Interviewer: Which surface does the binder cover on its target, a UbiC transcription regulator-associated domain-containing protein from a Candidatus Rokubacteria bacterium?

The target sequence: MNRQYYALTSQNPQLLGWRIVGLGVTAAEAERVAIATLPPLRADDLFAQTDHRNLRIVSRTEARRRYGITDHVVTSYYETDADRFLGDHQEA

The starting antibody Fv: VH: QVQLQQSAAELARPGASVKMSCKASGYTFTNHAMHWIKQRPGQGLEWIGYILPRYGDAEYNQKFRDKTTLTADKSSSTAYMQLSSLTSEDSAVYYCARQYNPDIAFAYWGQGTLVTVSA VL: QAVVTQESALTTSPGETVTLTCRSSTGAVTTSDYPNWVQEKPDHLFTGLIGGTSIRVPGVPARFSGSLIGDKAALTITGAQTEDEAIYFCALDTADYSVFGGGTKLTVL

Folding the sequences together gives this model.
Amino acid sequence: MNRQYYALTSQNPQLLGWRIVGLGVTAAEAERVAIATLPPLRADDLFAQTDHRNLRIVSRTEARRRYGITDHVVTSYYETDADRFLGDHQEA
Amino acid sequence: QVQLQQSAAELARPGASVKMSCKASGYTFTNHAMHWIKQRPGQGLEWIGYILPRYGDAEYNQKFRDKTTLTADKSSSTAYMQLSSLTSEDSAVYYCARQYNPDIAFAYWGQGTLVTVSA
Amino acid sequence: QAVVTQESALTTSPGETVTLTCRSSTGAVTTSDYPNWVQEKPDHLFTGLIGGTSIRVPGVPARFSGSLIGDKAALTITGAQTEDEAIYFCALDTADYSVFGGGTKLTVL
Repeated sequence: MNRQYYALTSQNPQLLGWRIVGLGVTAAEAERVAIATLPPLRADDLFAQTDHRNLRIVSRTEARRRYGITDHVVTSYYETDADRFLGDHQEA
Repeated sequence: QVQLQQSAAELARPGASVKMSCKASGYTFTNHAMHWIKQRPGQGLEWIGYILPRYGDAEYNQKFRDKTTLTADKSSSTAYMQLSSLTSEDSAVYYCARQYNPDIAFAYWGQGTLVTVSA
Repeated sequence: QAVVTQESALTTSPGETVTLTCRSSTGAVTTSDYPNWVQEKPDHLFTGLIGGTSIRVPGVPARFSGSLIGDKAALTITGAQTEDEAIYFCALDTADYSVFGGGTKLTVL
């Protein structure tokens, strides 16, 4: 069964790129997986707030097109794919 | 400094193939998609496709799928485009353009490679 | 695929504000079309300006801004300068394809 949707987030997209935190056949499934994977949203947890705020649910085609993400990469939410489509600080 | 240095102009006969290059510097080559764009006089710009250099995956505009092959060499930080079965319709300037992030597809451009197809 | 339509030419003066537009044949341009703007100067010198509707490429002067106005994407140059005389292309970068408009020749007199 092909995965059709990816949930992506980042602490800092410019520095760290985007990481996969959910997958699913539907957008709703990918989102449910992501919410279960991320730390709970709490008022005193700025890292959790950032990850939840930056959460994006994208189709497989869009993940590939805009993020360079294939369906063979499964990462923890602490692992970064900094070598994927990251804006490089050295460009300035 | 981000730089995309494209290969020299090509003169080719109908039916031949040409392969042009786009050498990248000033950034991590495997971290950014590379797009290819065609410009014919009076016809504006046409998007050809892109390559993801890390894994070598390419996607094409359907118009160009049977015409073009996109490849990349990570060791030399170079993207390539091959045009096959050349016709006069392939005479154009071809550009590589680096994607910056998910929002900005066409941030940095090479200087273009002129392809002239003549009998 | 969509046909992307831009004004063929516009004229402005130094210090004036000018807005270029980008229309899609398939309907209203939205943020999901990820409008990009690219500048072409003489001898095929291409520079990216804007992507994702309004996000500037690093180093692009702040006088260039992007937005959605009605059903169109828009590039606004606030306080045009003589070096802004160029051809400006809009591109809609959808999930399935990218398509360029025909370009707008901006003259700054």

Designer: Mainly an arginine-rich helix, R64 to Y67, and the following G68, with outlying contacts at Q14 and E91. Numbering runs sequentially along each chain. Every structure and binding effect here is computed, and none is measured.

Interviewer: Each step mutates the best design so far, the reference. What about heavy-chain Y55K, where the CDR-H2 tyrosine grazes target T70?

Designer: It comes out behind in the prediction and is dropped. The model cannot place the variant reliably, and so faint a contact doesn't explain why.

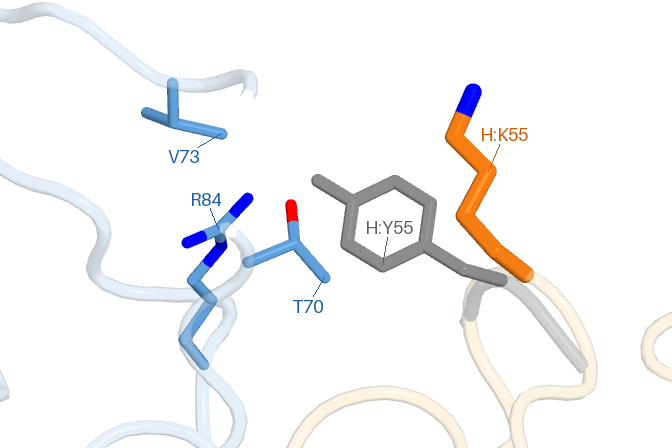
Heavy-chain Y55K is overlaid on the earlier pose, with the old side chain gray, the new one orange, and target T70, V73 and R84 blue. Each close-up shows one of several predicted models, with close polar atoms joined by dashes; the discussion ignores those that don't recur across predictions.

Interviewer: And heavy-chain H32F? That CDR-H1 histidine has no consistent target contact.

Designer: This variant is more likely to bind, by the model, and becomes the reference. The pose shifts, the phenylalanine rests against target L86, and light-chain A95 meets target E62. A nonpolar ring probably suits this edge better than histidine.

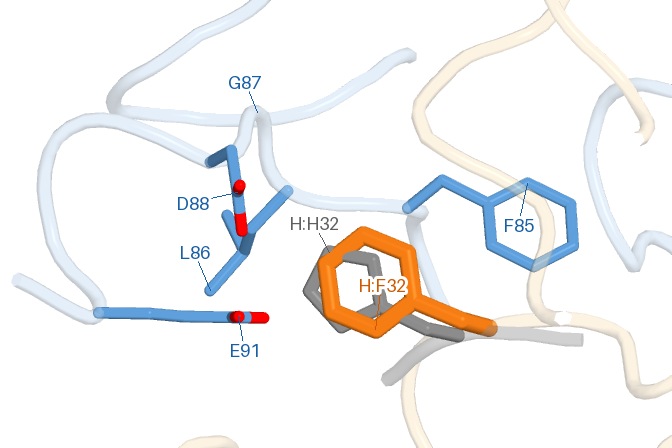
Heavy-chain H32F is shown with target F85, L86, G87, D88 and E91.

Interviewer: Light-chain Y34, in CDR-L1, lies against target R66. What does Y34D do?

Designer: It is predicted to destabilize the complex greatly, and no dependable pose emerges. Aspartate might seem a natural partner for arginine, but it removes the broad ring and puts negative charge near target E62. Either could be the cost.

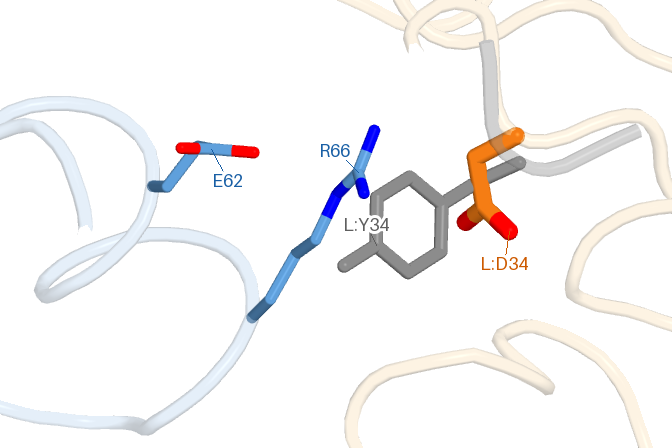
Light-chain Y34D is shown with target E62 and R66.

Interviewer: Take heavy-chain Y50F with Y100R. The CDR-H2 tyrosine touches target R65, and the CDR-H3 one touches D88.

Designer: The pair comes out behind in the prediction. Both contacts persist, and the arginine adds a salt bridge to target E91. However, heavy-chain Q99 loses its hydrogen bond to the target R66 backbone, and heavy-chain R54 nears the like-charged target R84. Those changes may outweigh the bridge, though neither mutation can be blamed alone.

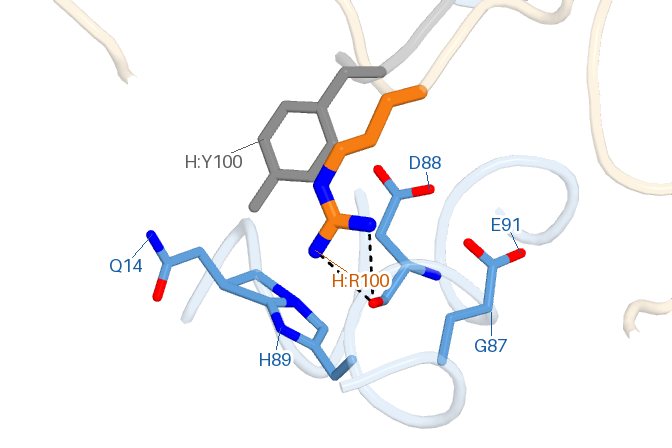
Heavy-chain Y100R is shown with target Q14, G87, D88, H89 and E91.

Interviewer: How about heavy-chain P102V with light-chain Y34L? The CDR-H3 proline sits against target R66 and Y67, the tyrosine against R66.

Designer: By the model, that variant is far less likely to bind, and its placement is uncertain. Both mutations remove rings beside target R66, so hydrophobicity alone may not replace their shapes.

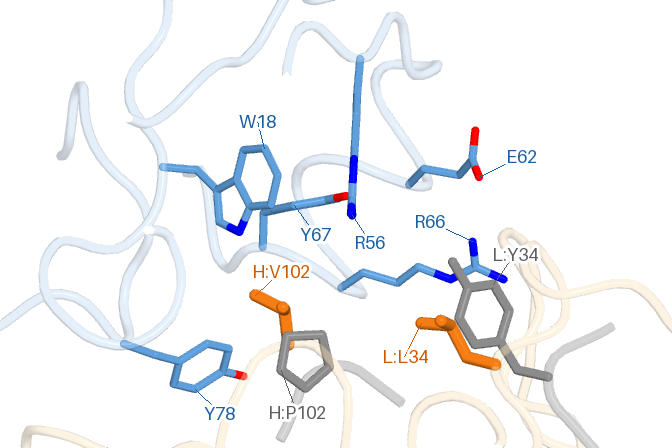
Heavy-chain P102V and light-chain Y34L are shown with target W18, R56, E62, R66, Y67 and Y78.

Interviewer: Next is heavy-chain Y55S with light-chain A95D. The tyrosine now touches target H72, and the CDR-L3 alanine touches E62.

Designer: Together they are predicted to stabilize the complex, and both carry forward. In a shifted pose, the serine meets target T70. The aspartate touches target T61 and forms a salt bridge with R66, despite the like-charged E62 nearby. Heavy-chain N31 hydrogen-bonds to the backbone of target Q14 and L15, while heavy-chain W47 leaves target R65. The new charge pairing plausibly helps, but the credit belongs to both mutations jointly.

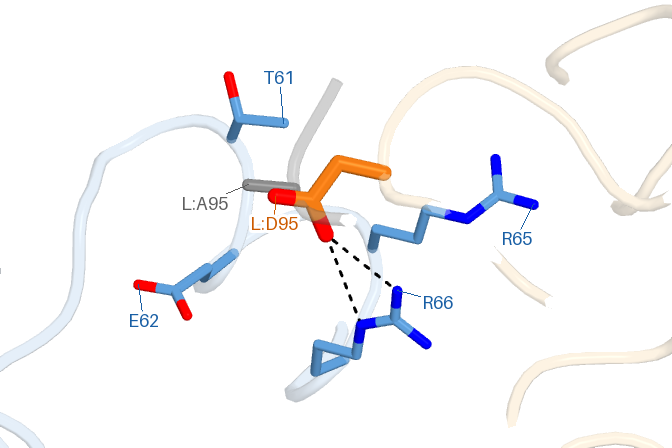
Light-chain A95D is shown with target T61, E62, R65 and R66.

Interviewer: Heavy-chain R54, in CDR-H2, sits near another positive charge, target R84. What happens with R54L?

Designer: The variant is less likely to bind, by the model. Leucine finds no lasting contact, the pose moves, and heavy-chain N31 and S55 lose target Q14 and T70, respectively. Any relief from repulsion seems too small to pay for that.

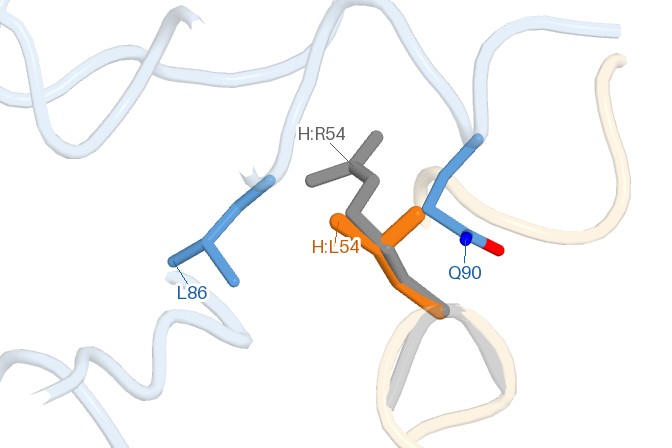
Heavy-chain R54L is shown with target L86 and Q90, the old binder overlaid on the new pose.

Interviewer: And heavy-chain L52Y, where the CDR-H2 leucine touches target G68?

Designer: It comes out ahead in the prediction and is the new reference. Tyrosine lies against target R65, Y67 and G68 and hydrogen-bonds to the backbone of R65 and R66. Heavy-chain E59 gains a salt bridge to target R65, and light-chain Y34 a hydrogen bond to target E62, though heavy-chain S55 leaves target T70. Helix ends expose backbone carbonyls, which probably suits a ring tipped with a hydroxyl.

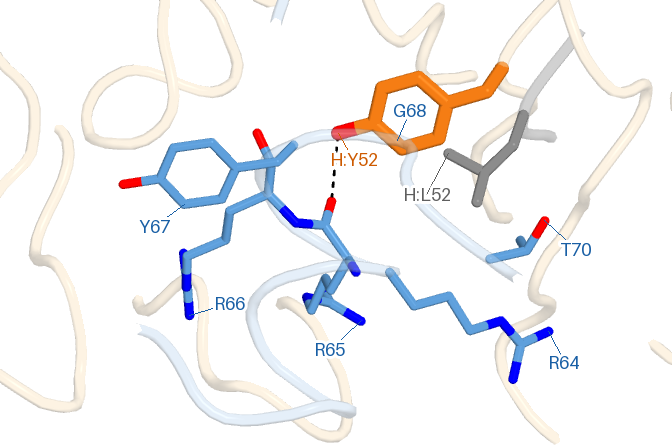
Heavy-chain L52Y is shown with target R64, R65, R66, Y67, G68 and T70.

Interviewer: Light-chain I55, in CDR-L2, makes no regular target contact. What about I55N?

Designer: The prediction is essentially unchanged, so the reference stays. Asparagine doesn't engage the target either, which presumably explains the indifference.

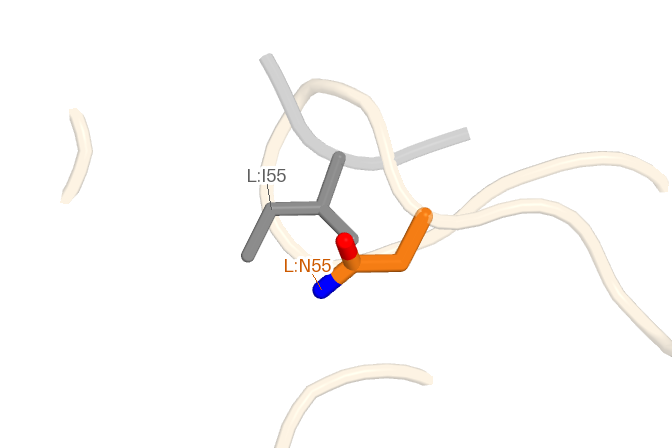
Light-chain I55N is shown with no target residue close enough to draw.

Interviewer: Light-chain S98, in CDR-L3, hydrogen-bonds to target R65. How does S98R fare?

Designer: It falls far behind in the prediction. The arginine brings positive charge near target R66, and light-chain D93 loses its salt bridge to target R65 and its backbone hydrogen bond with R66. Bulk and repulsion likely disrupt this polar network.

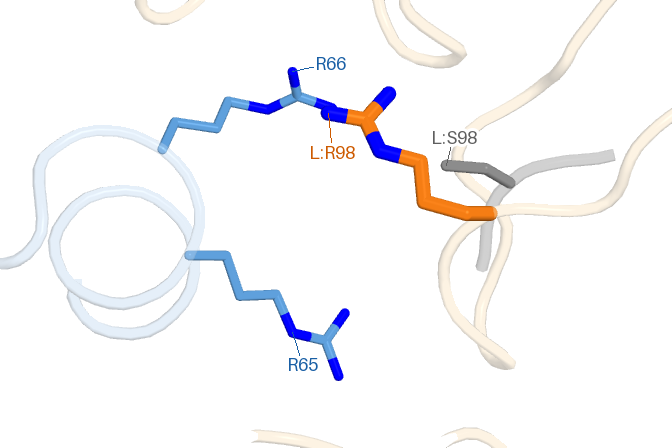
Light-chain S98R is shown with target R65 and R66.

Interviewer: Consider heavy-chain S55Y with light-chain T94G. The serine now has no stable contact, and the CDR-L3 threonine's backbone hydrogen-bonds to target R65 and R66.

Designer: They come out about level in the prediction and aren't kept. Tyrosine reaches target H72 and V73, while glycine keeps only the R65 bond. Heavy-chain D57 trades its salt bridge with target R64 for a hydrogen bond to T70. Gains and losses appear to cancel.

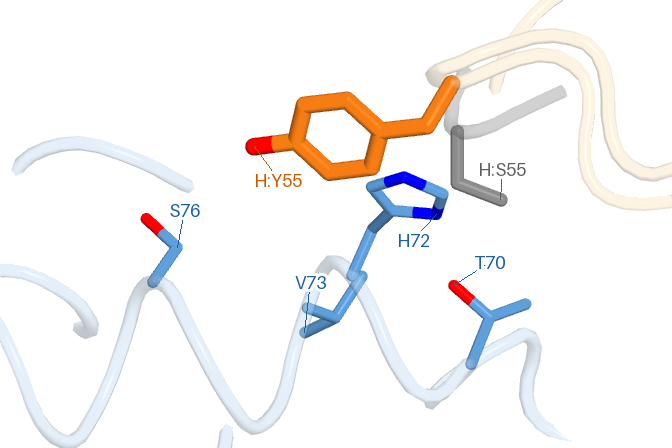
Heavy-chain S55Y is shown with target T70, H72, V73 and S76, the old binder overlaid on the new pose.

Interviewer: Heavy-chain P102 now nestles against target W18, R66 and Y67. What does P102L do?

Designer: It is predicted to destabilize the complex severely, leaving no trustworthy pose. As with the earlier valine, proline's compact shape or its restraint on the loop may be what is missing.

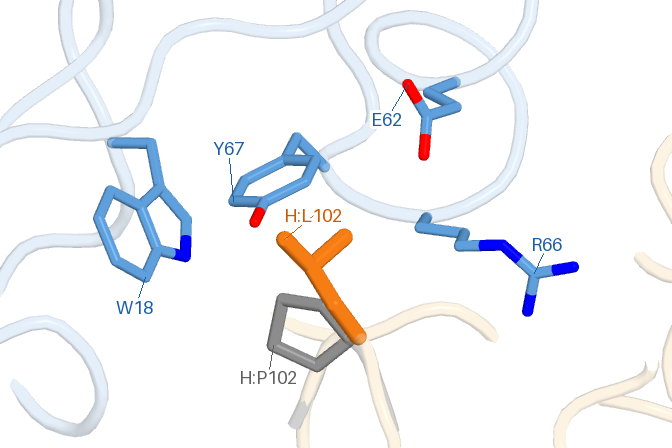
Heavy-chain P102L is overlaid on the earlier pose, with target W18, E62, R66 and Y67.

Interviewer: And heavy-chain Y52P with Y100D? Y52 grips target R65 through G68, while Y100 touches target Q14 and bonds to it through its backbone.

Designer: That design is much less likely to bind, by the model, which cannot settle on a pose. Losing both aromatic side chains probably strips support from both patches, but their shares can't be separated.

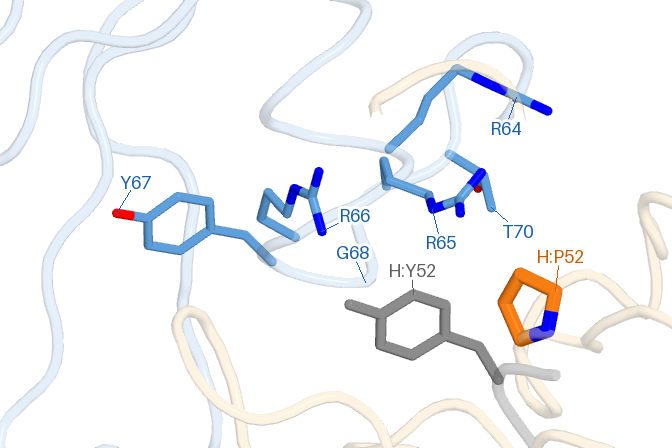
Heavy-chain Y52P is shown with target R64, R65, R66, Y67, G68 and T70.

Interviewer: What about heavy-chain S55Y with N101T? The serine is free of steady contacts, and the CDR-H3 asparagine just brushes target Q14.

Designer: Predicted stability hardly moves, and the reference stands. Threonine also only brushes target Q14. Tyrosine again reaches target H72 and V73, but heavy-chain N31 loses its bond to target Q14, and heavy-chain Y52 leaves target Y67. This looks like another even trade.

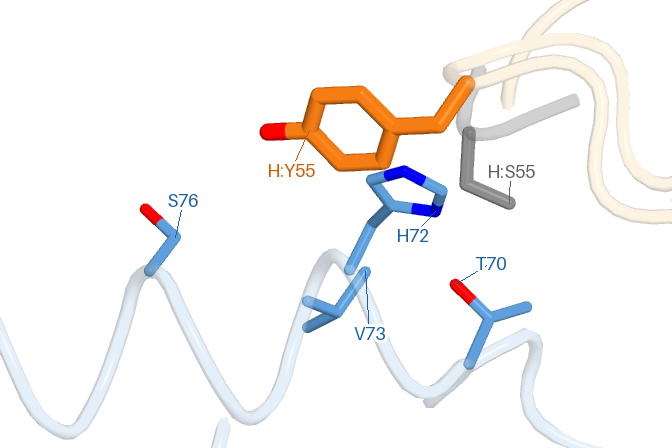
Heavy-chain S55Y is shown with target T70, H72, V73 and S76, the old binder overlaid on the new pose.

Interviewer: In CDR-L3, light-chain D93 forms salt bridges with target R65 and R66, and light-chain D96 skims R65. What of D93E with D96N?

Designer: The combination comes out behind in the prediction. Glutamate keeps the bridges, and asparagine's backbone bonds to target R65. But the backbone bonds from light-chain positions 93 and 94 disappear, and light-chain D95 leaves target T61. The longer acid or the lost charge may unsettle the loop.

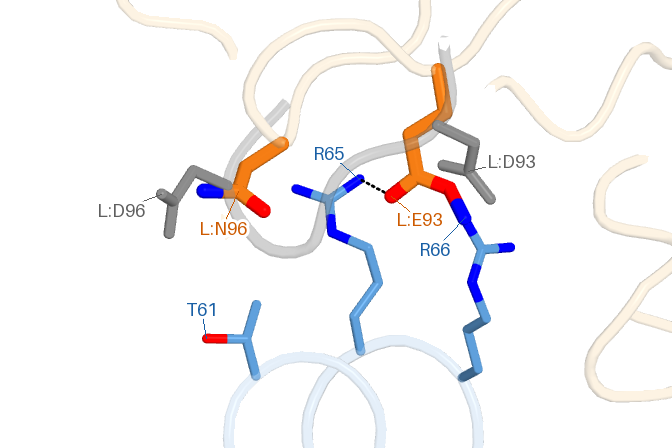
Light-chain D93E and D96N are shown with target T61, R65 and R66.

Interviewer: Heavy-chain Y52 bonds to the target R65 and R66 backbone and covers Y67 and G68. How about Y52I?

Designer: The model makes this variant far less likely to bind. Isoleucine touches only target R64 and G68 and cannot supply those hydrogen bonds. Heavy-chain P102 also loses target W18, and heavy-chain E59 its bridge to target R65. With leucine also trailing tyrosine, the ring's reach and hydroxyl seem important.

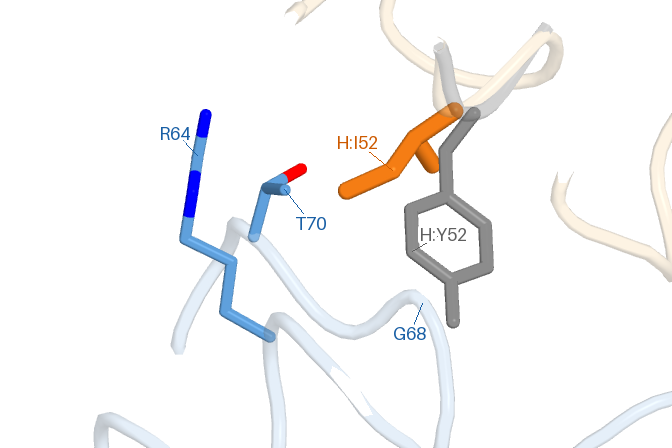
Heavy-chain Y52I is shown with target R64, G68 and T70, the old binder overlaid on the new pose.

Interviewer: And heavy-chain Q99K, where the CDR-H3 glutamine hydrogen-bonds to the target R66 backbone?

Designer: A large destabilization of the complex is predicted, with no reliable pose. Lysine probably fits poorly because it replaces a neutral amide with positive charge beside an arginine.

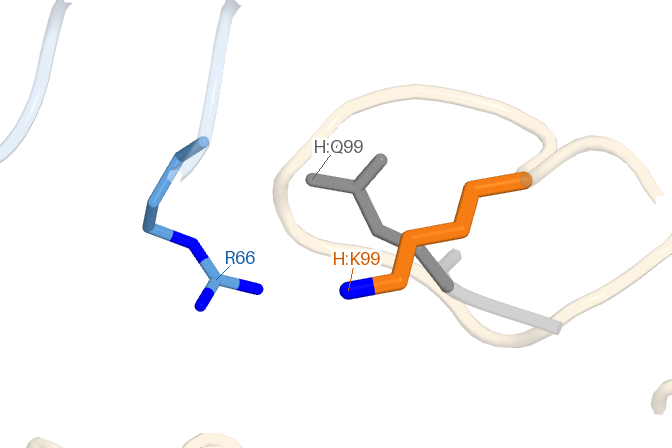
Heavy-chain Q99K is shown with target R66.

Interviewer: Which design is best overall?

Designer: The one carrying heavy-chain H32F, L52Y and Y55S with light-chain A95D. It comes out far ahead of the start in the prediction, with a confidently modelled interface in which heavy-chain F32 now lies against target Q14.

Its sequence: VH: QVQLQQSAAELARPGASVKMSCKASGYTFTNFAMHWIKQRPGQGLEWIGYIYPRSGDAEYNQKFRDKTTLTADKSSSTAYMQLSSLTSEDSAVYYCARQYNPDIAFAYWGQGTLVTVSA VL: QAVVTQESALTTSPGETVTLTCRSSTGAVTTSDYPNWVQEKPDHLFTGLIGGTSIRVPGVPARFSGSLIGDKAALTITGAQTEDEAIYFCALDTDDYSVFGGGTKLTVL

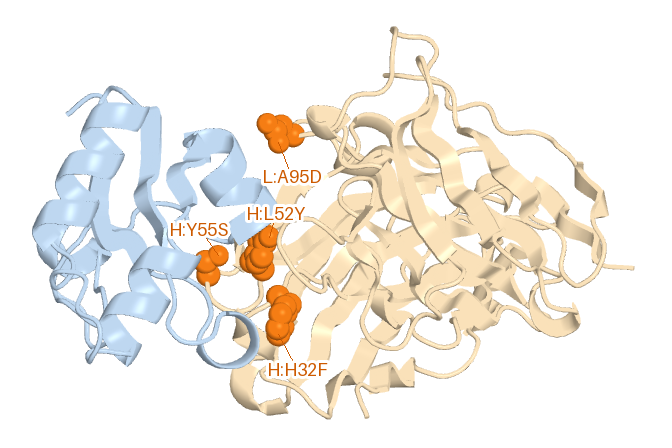
The whole final complex has the target in pale blue, the binder in pale orange, and side chains that differ from the start as orange spheres.

Interviewer: So what does this target want from a binder?

Designer: The predictions favor surrounding target R64 to R66 with acids, rings and hydrogen bonds. The acids are light-chain D93 and D95 and heavy-chain D57 and E59. The favored rings are tyrosine at heavy-chain 52 and light-chain 34, and proline at heavy-chain 102. Small or neutral polar side chains suit light-chain 98 and heavy-chain 99. Beside target Q14, the best design uses heavy-chain N31, F32 and Y100.

The predictions disfavor adding positive charge near target R66, swapping those rings for aliphatic or acidic side chains, and gaining a peripheral salt bridge at the expense of central backbone hydrogen bonds.